# Reading the interface of a minibinder against a Bacteroidales lysozyme

A methionine near the C-terminus of this Bacteroidales lysozyme was the site's most distinctive residue, with side chains from both helices of a 70-residue minibinder gathered around it. All structures and outcomes here were computed, so they describe predicted binding rather than measurements.

Target: MRLKSIWFTVLCATFFFPGMPSRAGNPVKESPDRFTLAVECVKRFEGWHGEKKHWPYVGWGHKVLPGERFTNSISKAQGDSILREDLRKLCRMFSYLGRDSLLAAVLSYNVGPYRLKGYGKRPKSRLLKKLESGDRNIYKEYVSFRCYKGKVVPSIERRRKVEFMLLFEE

Starting binder: MSLEEKFKRLEEKIRERRKKIKMKLYLYFKFFNDMTPEEKKKYEKEIEKEMDALFPKFEELYELRKEVKK

Backbone model:
């Protein structure tokens, strides 16, 4: 099934030959929509939370809410459905941002929406202020969500760069 | 060349490079479970190198936009 060099060969062919890999004879070539890309991106960085030690997180990083009956033993299909619904809820929360709603949703899935919106004495983030004003120069603000317990974490910074490259629309 | 032309050329270069990076990321996600750990590292390193090379150009573009608006 897995051939060690097929993936690398596909990547090299894509780099030097225009066009996406496609099945032979398929007349329809589709790029994944932005929402599908966001789902795959989240899955890649969250990983599967299938063990008791991950509690209260299940699936691909879903924090179990009061009244929910999900466990760490849910199926991959359930996890996918939960993630898609979580992202849709966050997109609705940020729908007033138009084209930026998905980028804000994906960030908020990882850091919580109130890290963007503020609450209590915590002010609204510089990122959200800029998005609301229509300022397109947001790369530094987006990538600034890269800390854990007060320290910059390179893997979190890398995640922000990937999310931005995939999902930001100019 | 005018500042406006410089801005447009840089903007187009960034857009084209980002399009290539997005394609590489899509393929990486799609085939993630079909790669060996060594293949994953190699592809991840290549993508990260390309993203890091593009980052200063975002800053350059926004500085150039300020100059154009003067």
């Amino acid at each position: 099934m897995r051939l060690k060099s097929i993936w690398f060969t596909v990547l090299c062919a894509t780099f030097f030959f225009p066009g996406m890999p496609s099945r032979a004879g398929n007349p329809v070539k589709e790029s994944p929509d932005r929402f599908t890309l966001a789902v795959e991106c989240v899955k890649r960085f969250e990983g599967w939370h299938g063990e008791k030690k991950h509690w209260p997180y299940v699936g691909w990083g879903h924090k179990v809410l009061p009244g929910e009956r999900f466990t760490n033993s849910i199926s991959k299909a359930q996890g996918d459905s939960i993630l898609r619904e979580d992202l849709r809820k966050l997109c609705r929360m940020f729908s007033y941002l138009g084209r930026d709603s998905l980028l804000a949703a994906v960030l908020s899935y990882n850091v919580g929406p109130y890290r963007l919106k503020g609450y209590g004495k915590r002010p609204k983030s510089r990122l959200l202020k800029k998005l609301e004003s229509g300022d397109r120069n947001i790369y530094k603000e987006y990538v600034s969500f890269r800390c854990y317990k007060g320290k910059v974490v390179p893997s979190i910074e890398r995640r922000r760069k990937v999310e931005f490259m995939l999902l930001f629309e100019e | 060349m005018s500042l406006e032309e410089k801005f447009k050329r840089l903007e187009e270069k960034i857009r084209e490079r980002r399009k290539k990076i997005k394609m590489k990321l899509y393929l990486y996600f799609k085939f993630f479970n079909d790669m060996t750990p060594e293949e994953k590292k190699k592809y991840e390193k290549e993508i990260e190198k390309e993203m890091d090379a593009l980052f200063p150009k975002f800053e350059e573009l926004y500085e150039l936009r300020k100059e154009v608006k003067k």

That methionine, target M165, met binder R18, I21 and L25 from helix 1, and M51 and L54 from helix 2. The target also offered a hydrophobic N-terminal stretch, including W7, L11 and F15, and the basic residues R44, R158 and K161. Each variant was compared with the reference, meaning the best design so far. Edits always refer to the binder.

## 1. F32Q and E44Q

F32 packed against target R44, and E44 formed a salt bridge with the same arginine. Replacing both with glutamine was predicted to be deleterious. Neither glutamine held a steady contact, and the pose shifted. Removing a ring and a complementary charge together probably left the arginine too little to hold on to.

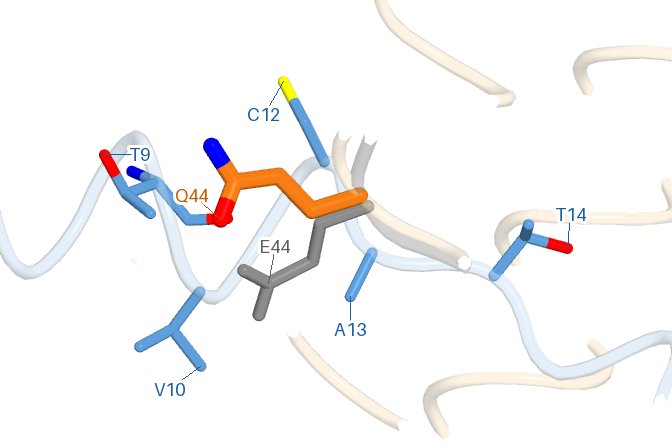
E44Q near target T9, V10 and C12, with the old binder overlaid on the new pose (old side chain gray, new orange, target residues blue). Dashes in these pictures mark polar contacts in a single prediction; the text goes by what most predictions agree on, which may be fewer bonds.

## 2. F29M and F32L

F29 lay against target E40, C41, R44 and L166, while F32 rested on R44. The pair was predicted to be neutral. M29 kept all those partners but E40, and L32 only grazed the arginine. A flexible hydrophobic chain could apparently do much of the ring's job at position 29.

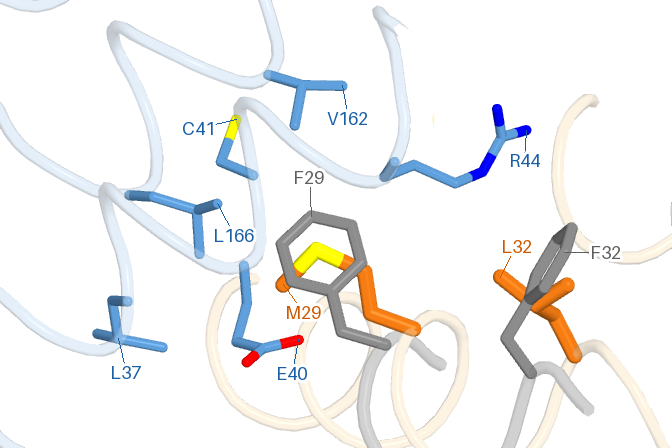
F29M and F32L beside target E40, C41, R44 and L166.

## 3. R18V, M23Y and Y62L

R18 hydrogen-bonded to the backbone of target F164, M165 and F168 and packed on M165. M23 had no steady partner, and Y62 touched target N137. The prediction was strongly deleterious. No reliable pose emerged, so new contacts could not be read, though valine's inability to make side-chain hydrogen bonds is one possible cause.

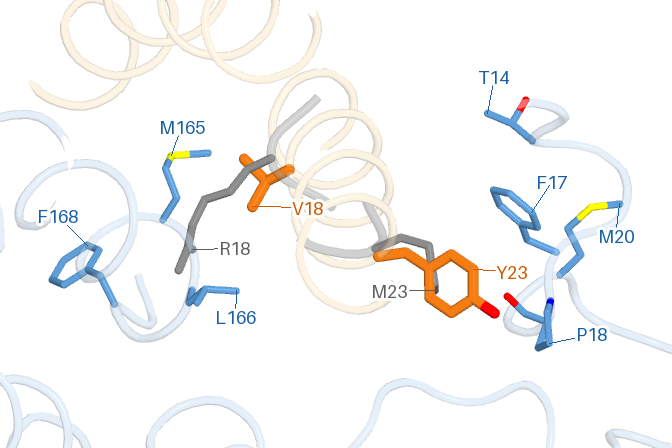
R18V and M23Y with target T14, F17, M165 and F168.

## 4. M51A and L54Y

M51 spanned target K161, V162 and M165, with L54 also on M165. These edits came out deleterious in the prediction. In a shifted pose, A51 lost target V162 while Y54 added F164. The ring may have been a poor substitute for the packing that methionine's long chain supplied.

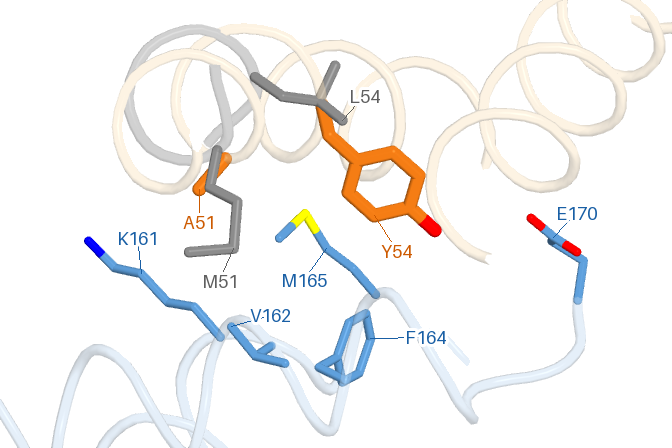
M51A and L54Y around target K161, V162, F164 and M165.

## 5. D52L and F55L

D52 formed a salt bridge with target K161, and F55 packed on target Y139. Two leucines here were predicted to be strongly deleterious. L52 hardly reached the lysine, while L55 touched target Y139, K161 and M165. The lost charge pair may have mattered, as may the shift that pulled binder I21 off target M165.

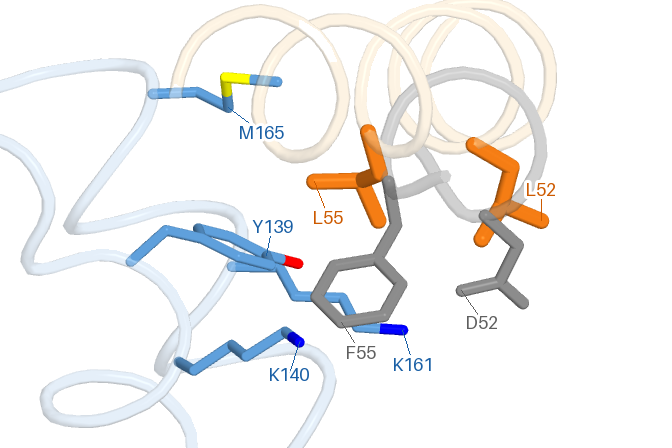
F55L and D52L near target Y139, K161 and M165.

## 6. K22R, K24D and N33D

K22 rested on target L166 and K24 on target F15, while N33 had no steady contact. The predicted effect was neutral. R22 kept its packing and added a hydrogen bond to the backbone of target L166. D24 only brushed target F15, as D33 did target R44. Gains and losses in the shifted pose may have cancelled.

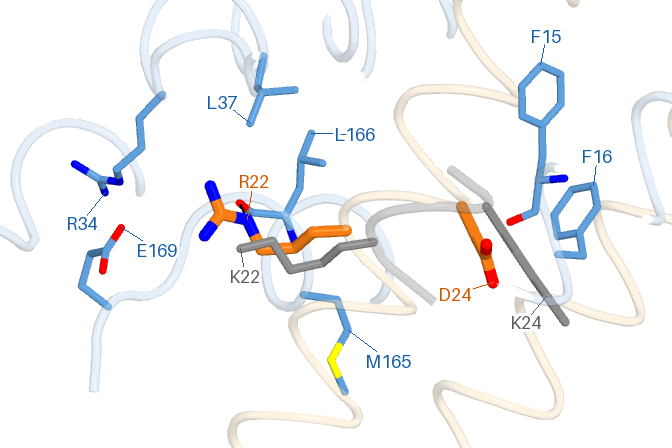
K22R and K24D with target F15, F16 and L166.

## 7. K24L, E39N and L54Y

K24 packed on target F15, E39 skimmed target L3 and K4, and L54 sat on target M165. This combination was predicted to be deleterious. L24 had no steady partner, N39 grazed target A13, and Y54 stayed on the methionine. The pose moved, separating binder L25 from target V162 and binder F29 from target L166, which plausibly weakened the hydrophobic center.

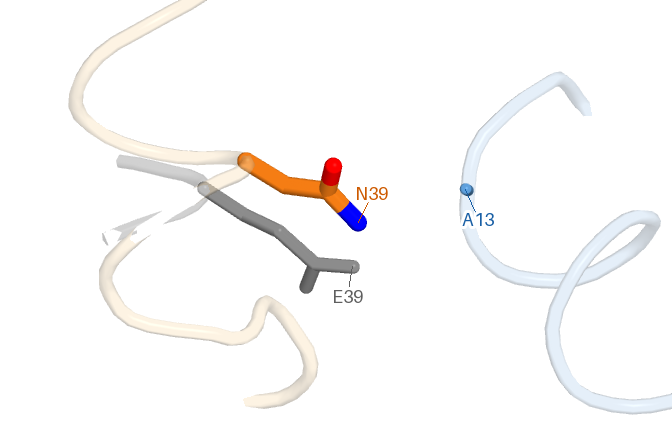
E39N near target A13, with the old binder overlaid on the new pose.

## 8. R18F, K22H and F31L

R18 bonded to the target backbone around M165, K22 touched target L166, and F31 lay on target W7 and V10. Together, the edits were predicted to be deleterious. F18 now met target A13 and F17, H22 met target E30 and P32, and L31 met target R44 and L166. Such different partners suggest that helix 1 had lost its original placement.

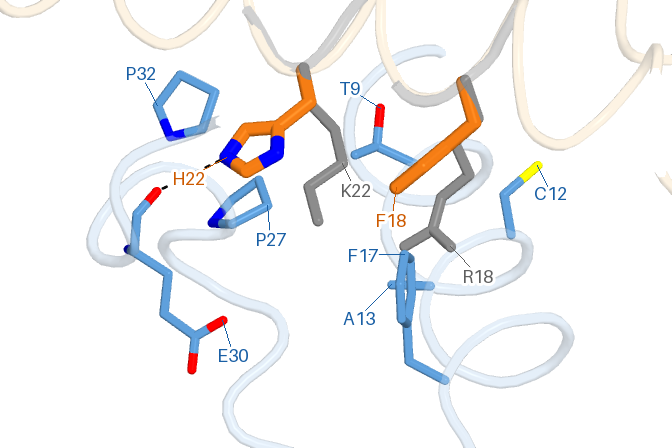
R18F and K22H near target A13, F17, E30 and P32, with the old binder overlaid on the new pose.

## 9. R18T and K24W

R18 reached the backbone of target F164, M165 and F168, and K24 leaned on target F15. The variant was deleterious by prediction. The pose shifted, with W24 still on the phenylalanine and T18 packing on target M165 without hydrogen bonds. Threonine, although polar, was probably too short to reach that backbone.

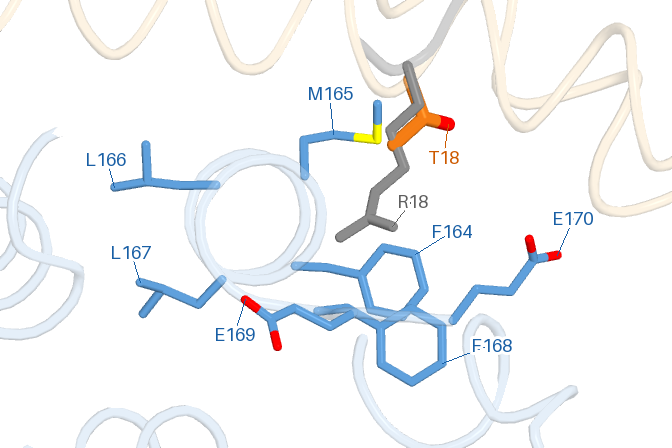
R18T beside target F164, M165 and F168.

## 10. R18D, M35Y and F58I

Alongside the backbone-bonding R18, this variant changed loop residue M35, which touched target W7, and F58, which packed on target Y139 and F164. A strongly deleterious effect was predicted. In the altered pose, D18 scarcely touched target M165, and neither Y35 nor I58 kept a steady contact. Separate parts of the interface loosened together, so no single edit can be blamed.

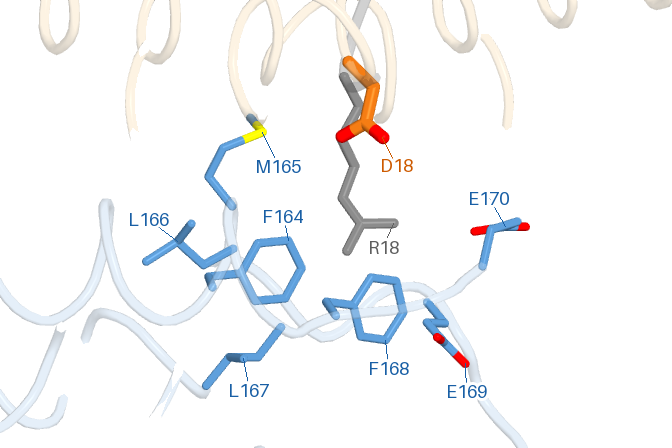
R18D near target F164, M165 and F168.

## 11. R18I and L54V

Both old residues packed on target M165, and R18 also bonded to the backbone there. The two β-branched replacements were predicted to be deleterious. Both still touched the methionine after a shift in pose, but the hydrogen bonds were gone. Hydrophobic contact alone seemed insufficient at position 18, though V54 may also have contributed.

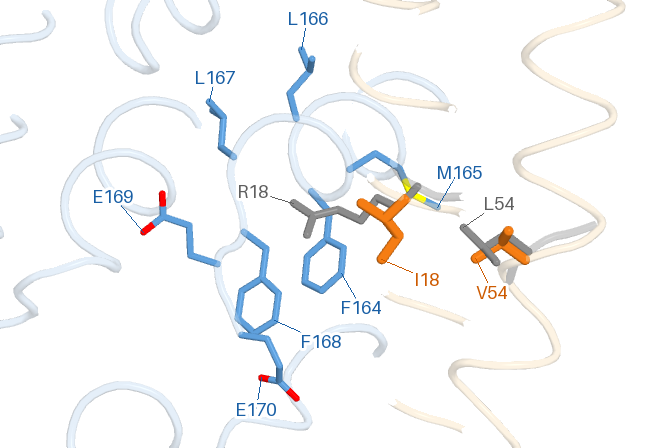
R18I and L54V around target F164, M165 and F168.

## 12. K42L and Y43V

K42 packed on target F8, and Y43 on target W7 and L11. The prediction for this pair was neutral. L42 kept the same partner, while V43 met target F15 instead. This broad hydrophobic stretch appeared to accept more than one packing arrangement.

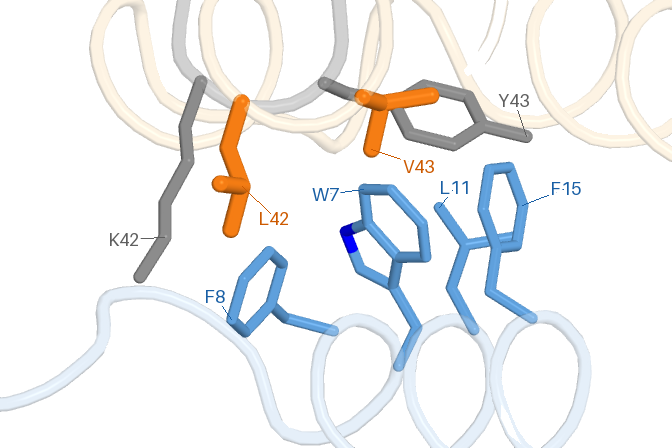
Y43V and K42L with target W7, F8, L11 and F15.

## 13. R18E and F55L

R18 donated hydrogen bonds to the target backbone near M165, and F55 lay on target Y139. Changing both was predicted to be deleterious. The pose moved, leaving E18 barely on the methionine and L55 against target Y139 and K161. Charged glutamate cannot donate to backbone carbonyls, which offers a likely explanation.

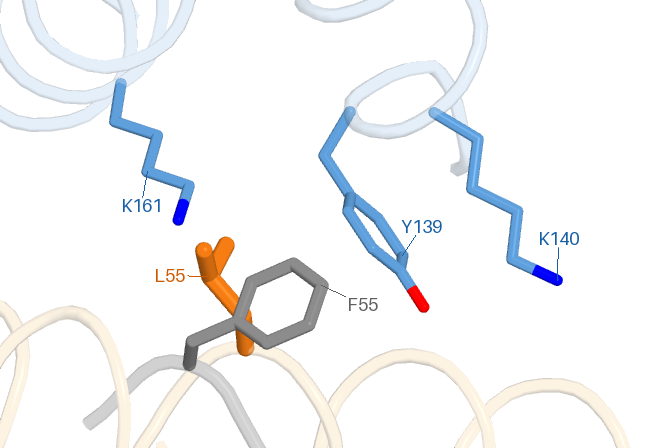
F55L beside target Y139, K140 and K161.

## 14. K24Y and Y62F

K24 touched target F15, and Y62 touched target N137. The predicted outcome was strongly deleterious. Y24 only skimmed target F17, F62 added target Y139, and the shifted pose broke the salt bridge between binder D52 and target K161. That break may have contributed, but the contacts do not explain so large a loss.

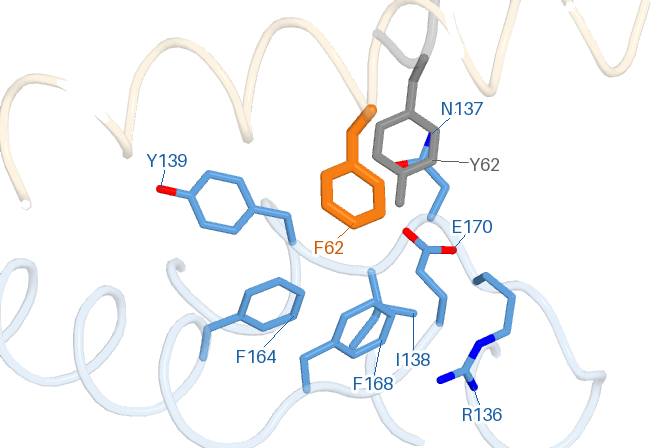
Y62F among target R136, N137 and Y139.

## 15. M23I and F55A

M23 had no steady target contact, and F55 packed on target Y139. This pair was predicted to be strongly beneficial, and it became the reference. I23 reached target F15, while A55 still touched target Y139. The pose shifted, moving binder E11 away from the like-charged target E170. Alanine may have let helix 2 settle better than phenylalanine or leucine did, but neither edit was tested alone.

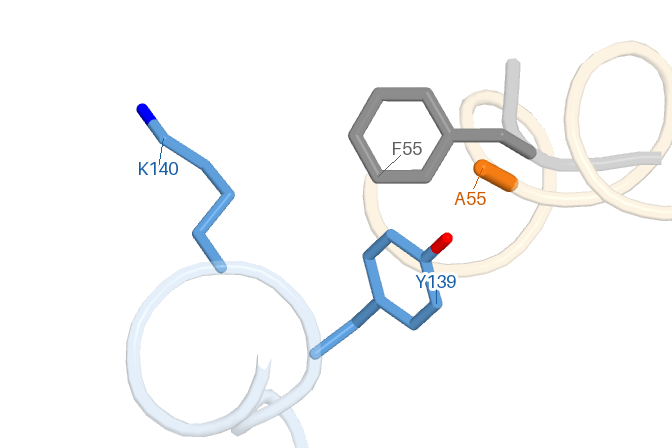
F55A next to target Y139 and K140.

## 16. F29N, F31R and E44D

In the new reference, F29 packed on target E40, C41, R44, V162 and L166. F31 had no steady contact, and E44 paired with target R44. These edits were predicted to be strongly deleterious. With the pose shifted, N29 only grazed target C41 and R44, and neither R31 nor D44 held a partner. Asparagine probably filled the hydrophobic patch poorly, and aspartate may have been too short for the salt bridge.

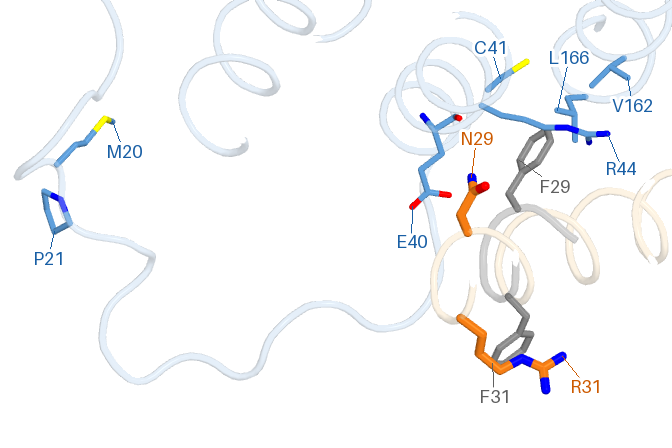
F29N and F31R with target E40, C41, R44 and L166.

## 17. E11K, R18Q and F32Y

E11 had no steady contact, R18 packed on target M165 and F168 and bonded to their backbone, and F32 rested on target R44. Predicted to be beneficial, the three edits were carried into a new reference.

In a shifted pose, Q18 kept those backbone hydrogen bonds, Y32 added a hydrogen bond to its packing on target R44, and K11 just brushed target E170. Glutamine seems to offer both reach and a donor group, a combination the other replacements at position 18 lacked. The gain belongs to the edits as a set.

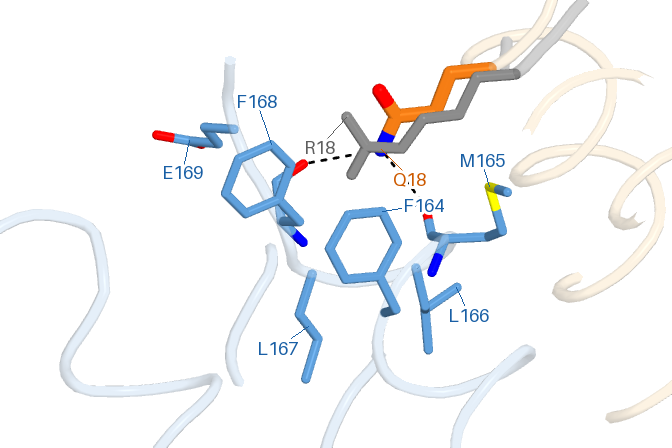
Edit R18Q beside target M165 and F168.

## 18. K22R and E63R

K22 packed on target L166, while E63 had no steady partner. The two arginines were neutral in the prediction. R22 kept the packing and bonded to the backbone of target M165, L166 and F168, and R63 remained free. Binder F31 and M35 lost target F8, perhaps offsetting the new bonds.

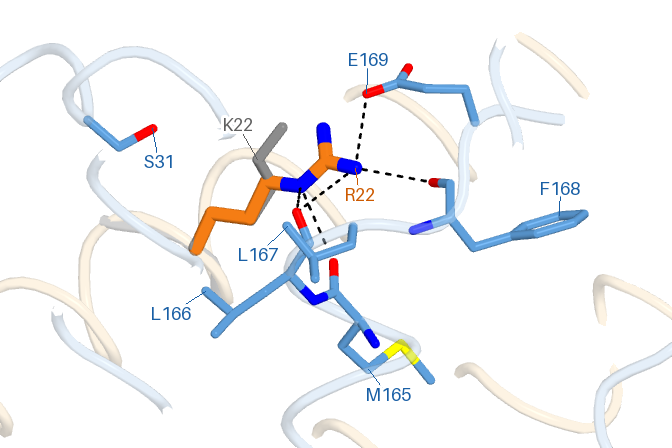
K22R near target M165, L166 and F168.

## 19. L10A and F29I

L10 made no steady target contact, and F29 lay on target E40, C41, R44 and L166. This variant was predicted to be neutral. A10 stayed off the interface, and I29 kept all of the ring's partners. As with methionine earlier, hydrophobic bulk seemed to matter more here than aromaticity.

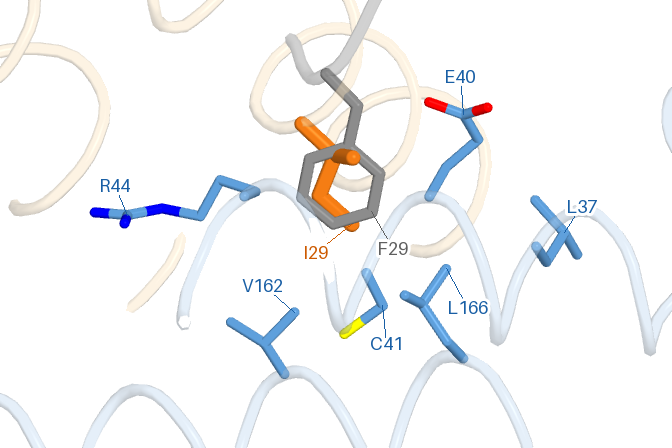
F29I against target E40, C41, R44 and L166.

## The best design and what the target favors

Variant 17 was the best overall, carrying E11K, R18Q, M23I, F32Y and F55A. Its modelled interface was confident, and its predicted binding was far better than the starting binder's.

Final binder: MSLEEKFKRLKEKIRERQKKIKIKLYLYFKFYNDMTPEEKKKYEKEIEKEMDALAPKFEELYELRKEVKK

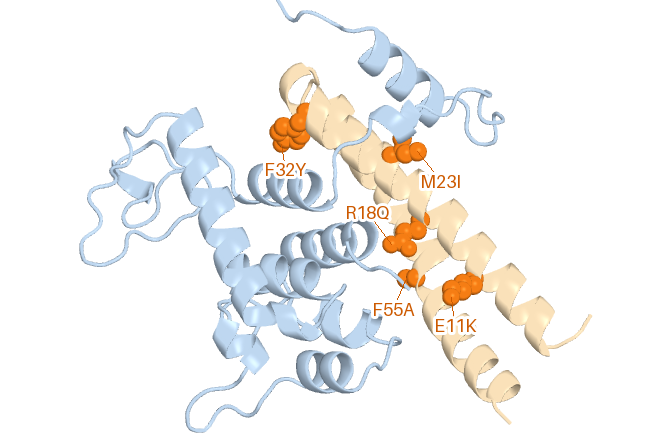
The final complex, with the target pale blue, the binder pale orange and side chains that differ from the start as orange spheres.

The predictions favored hydrophobic cover over target V162, F164, M165 and L166, supplied by binder I21, L25, M51, L54 and F58. At the edge of that patch, binder position 18 did best with a long hydrogen-bond donor, glutamine or arginine, facing the backbone of target M165 and F168. Position 29 accepted phenylalanine, methionine or isoleucine, and the best design had a small alanine at position 55 against target Y139.

Around the target's basic residues, the predictions favored binder Y32 and E44 at R44, and the acidic binder E48 and D52 at R158 and K161. Packing on the target's N-terminal stretch, by binder L27, F31 and Y43, looked more adaptable.

Variants fared worse when they had short, acidic or hydrophobic residues at binder position 18, asparagine at 29, tyrosine at 54 or leucine at 55, or when they lost the salt bridges from E44 or D52. Since edits always came in groups, these are patterns to steer away from rather than isolated effects.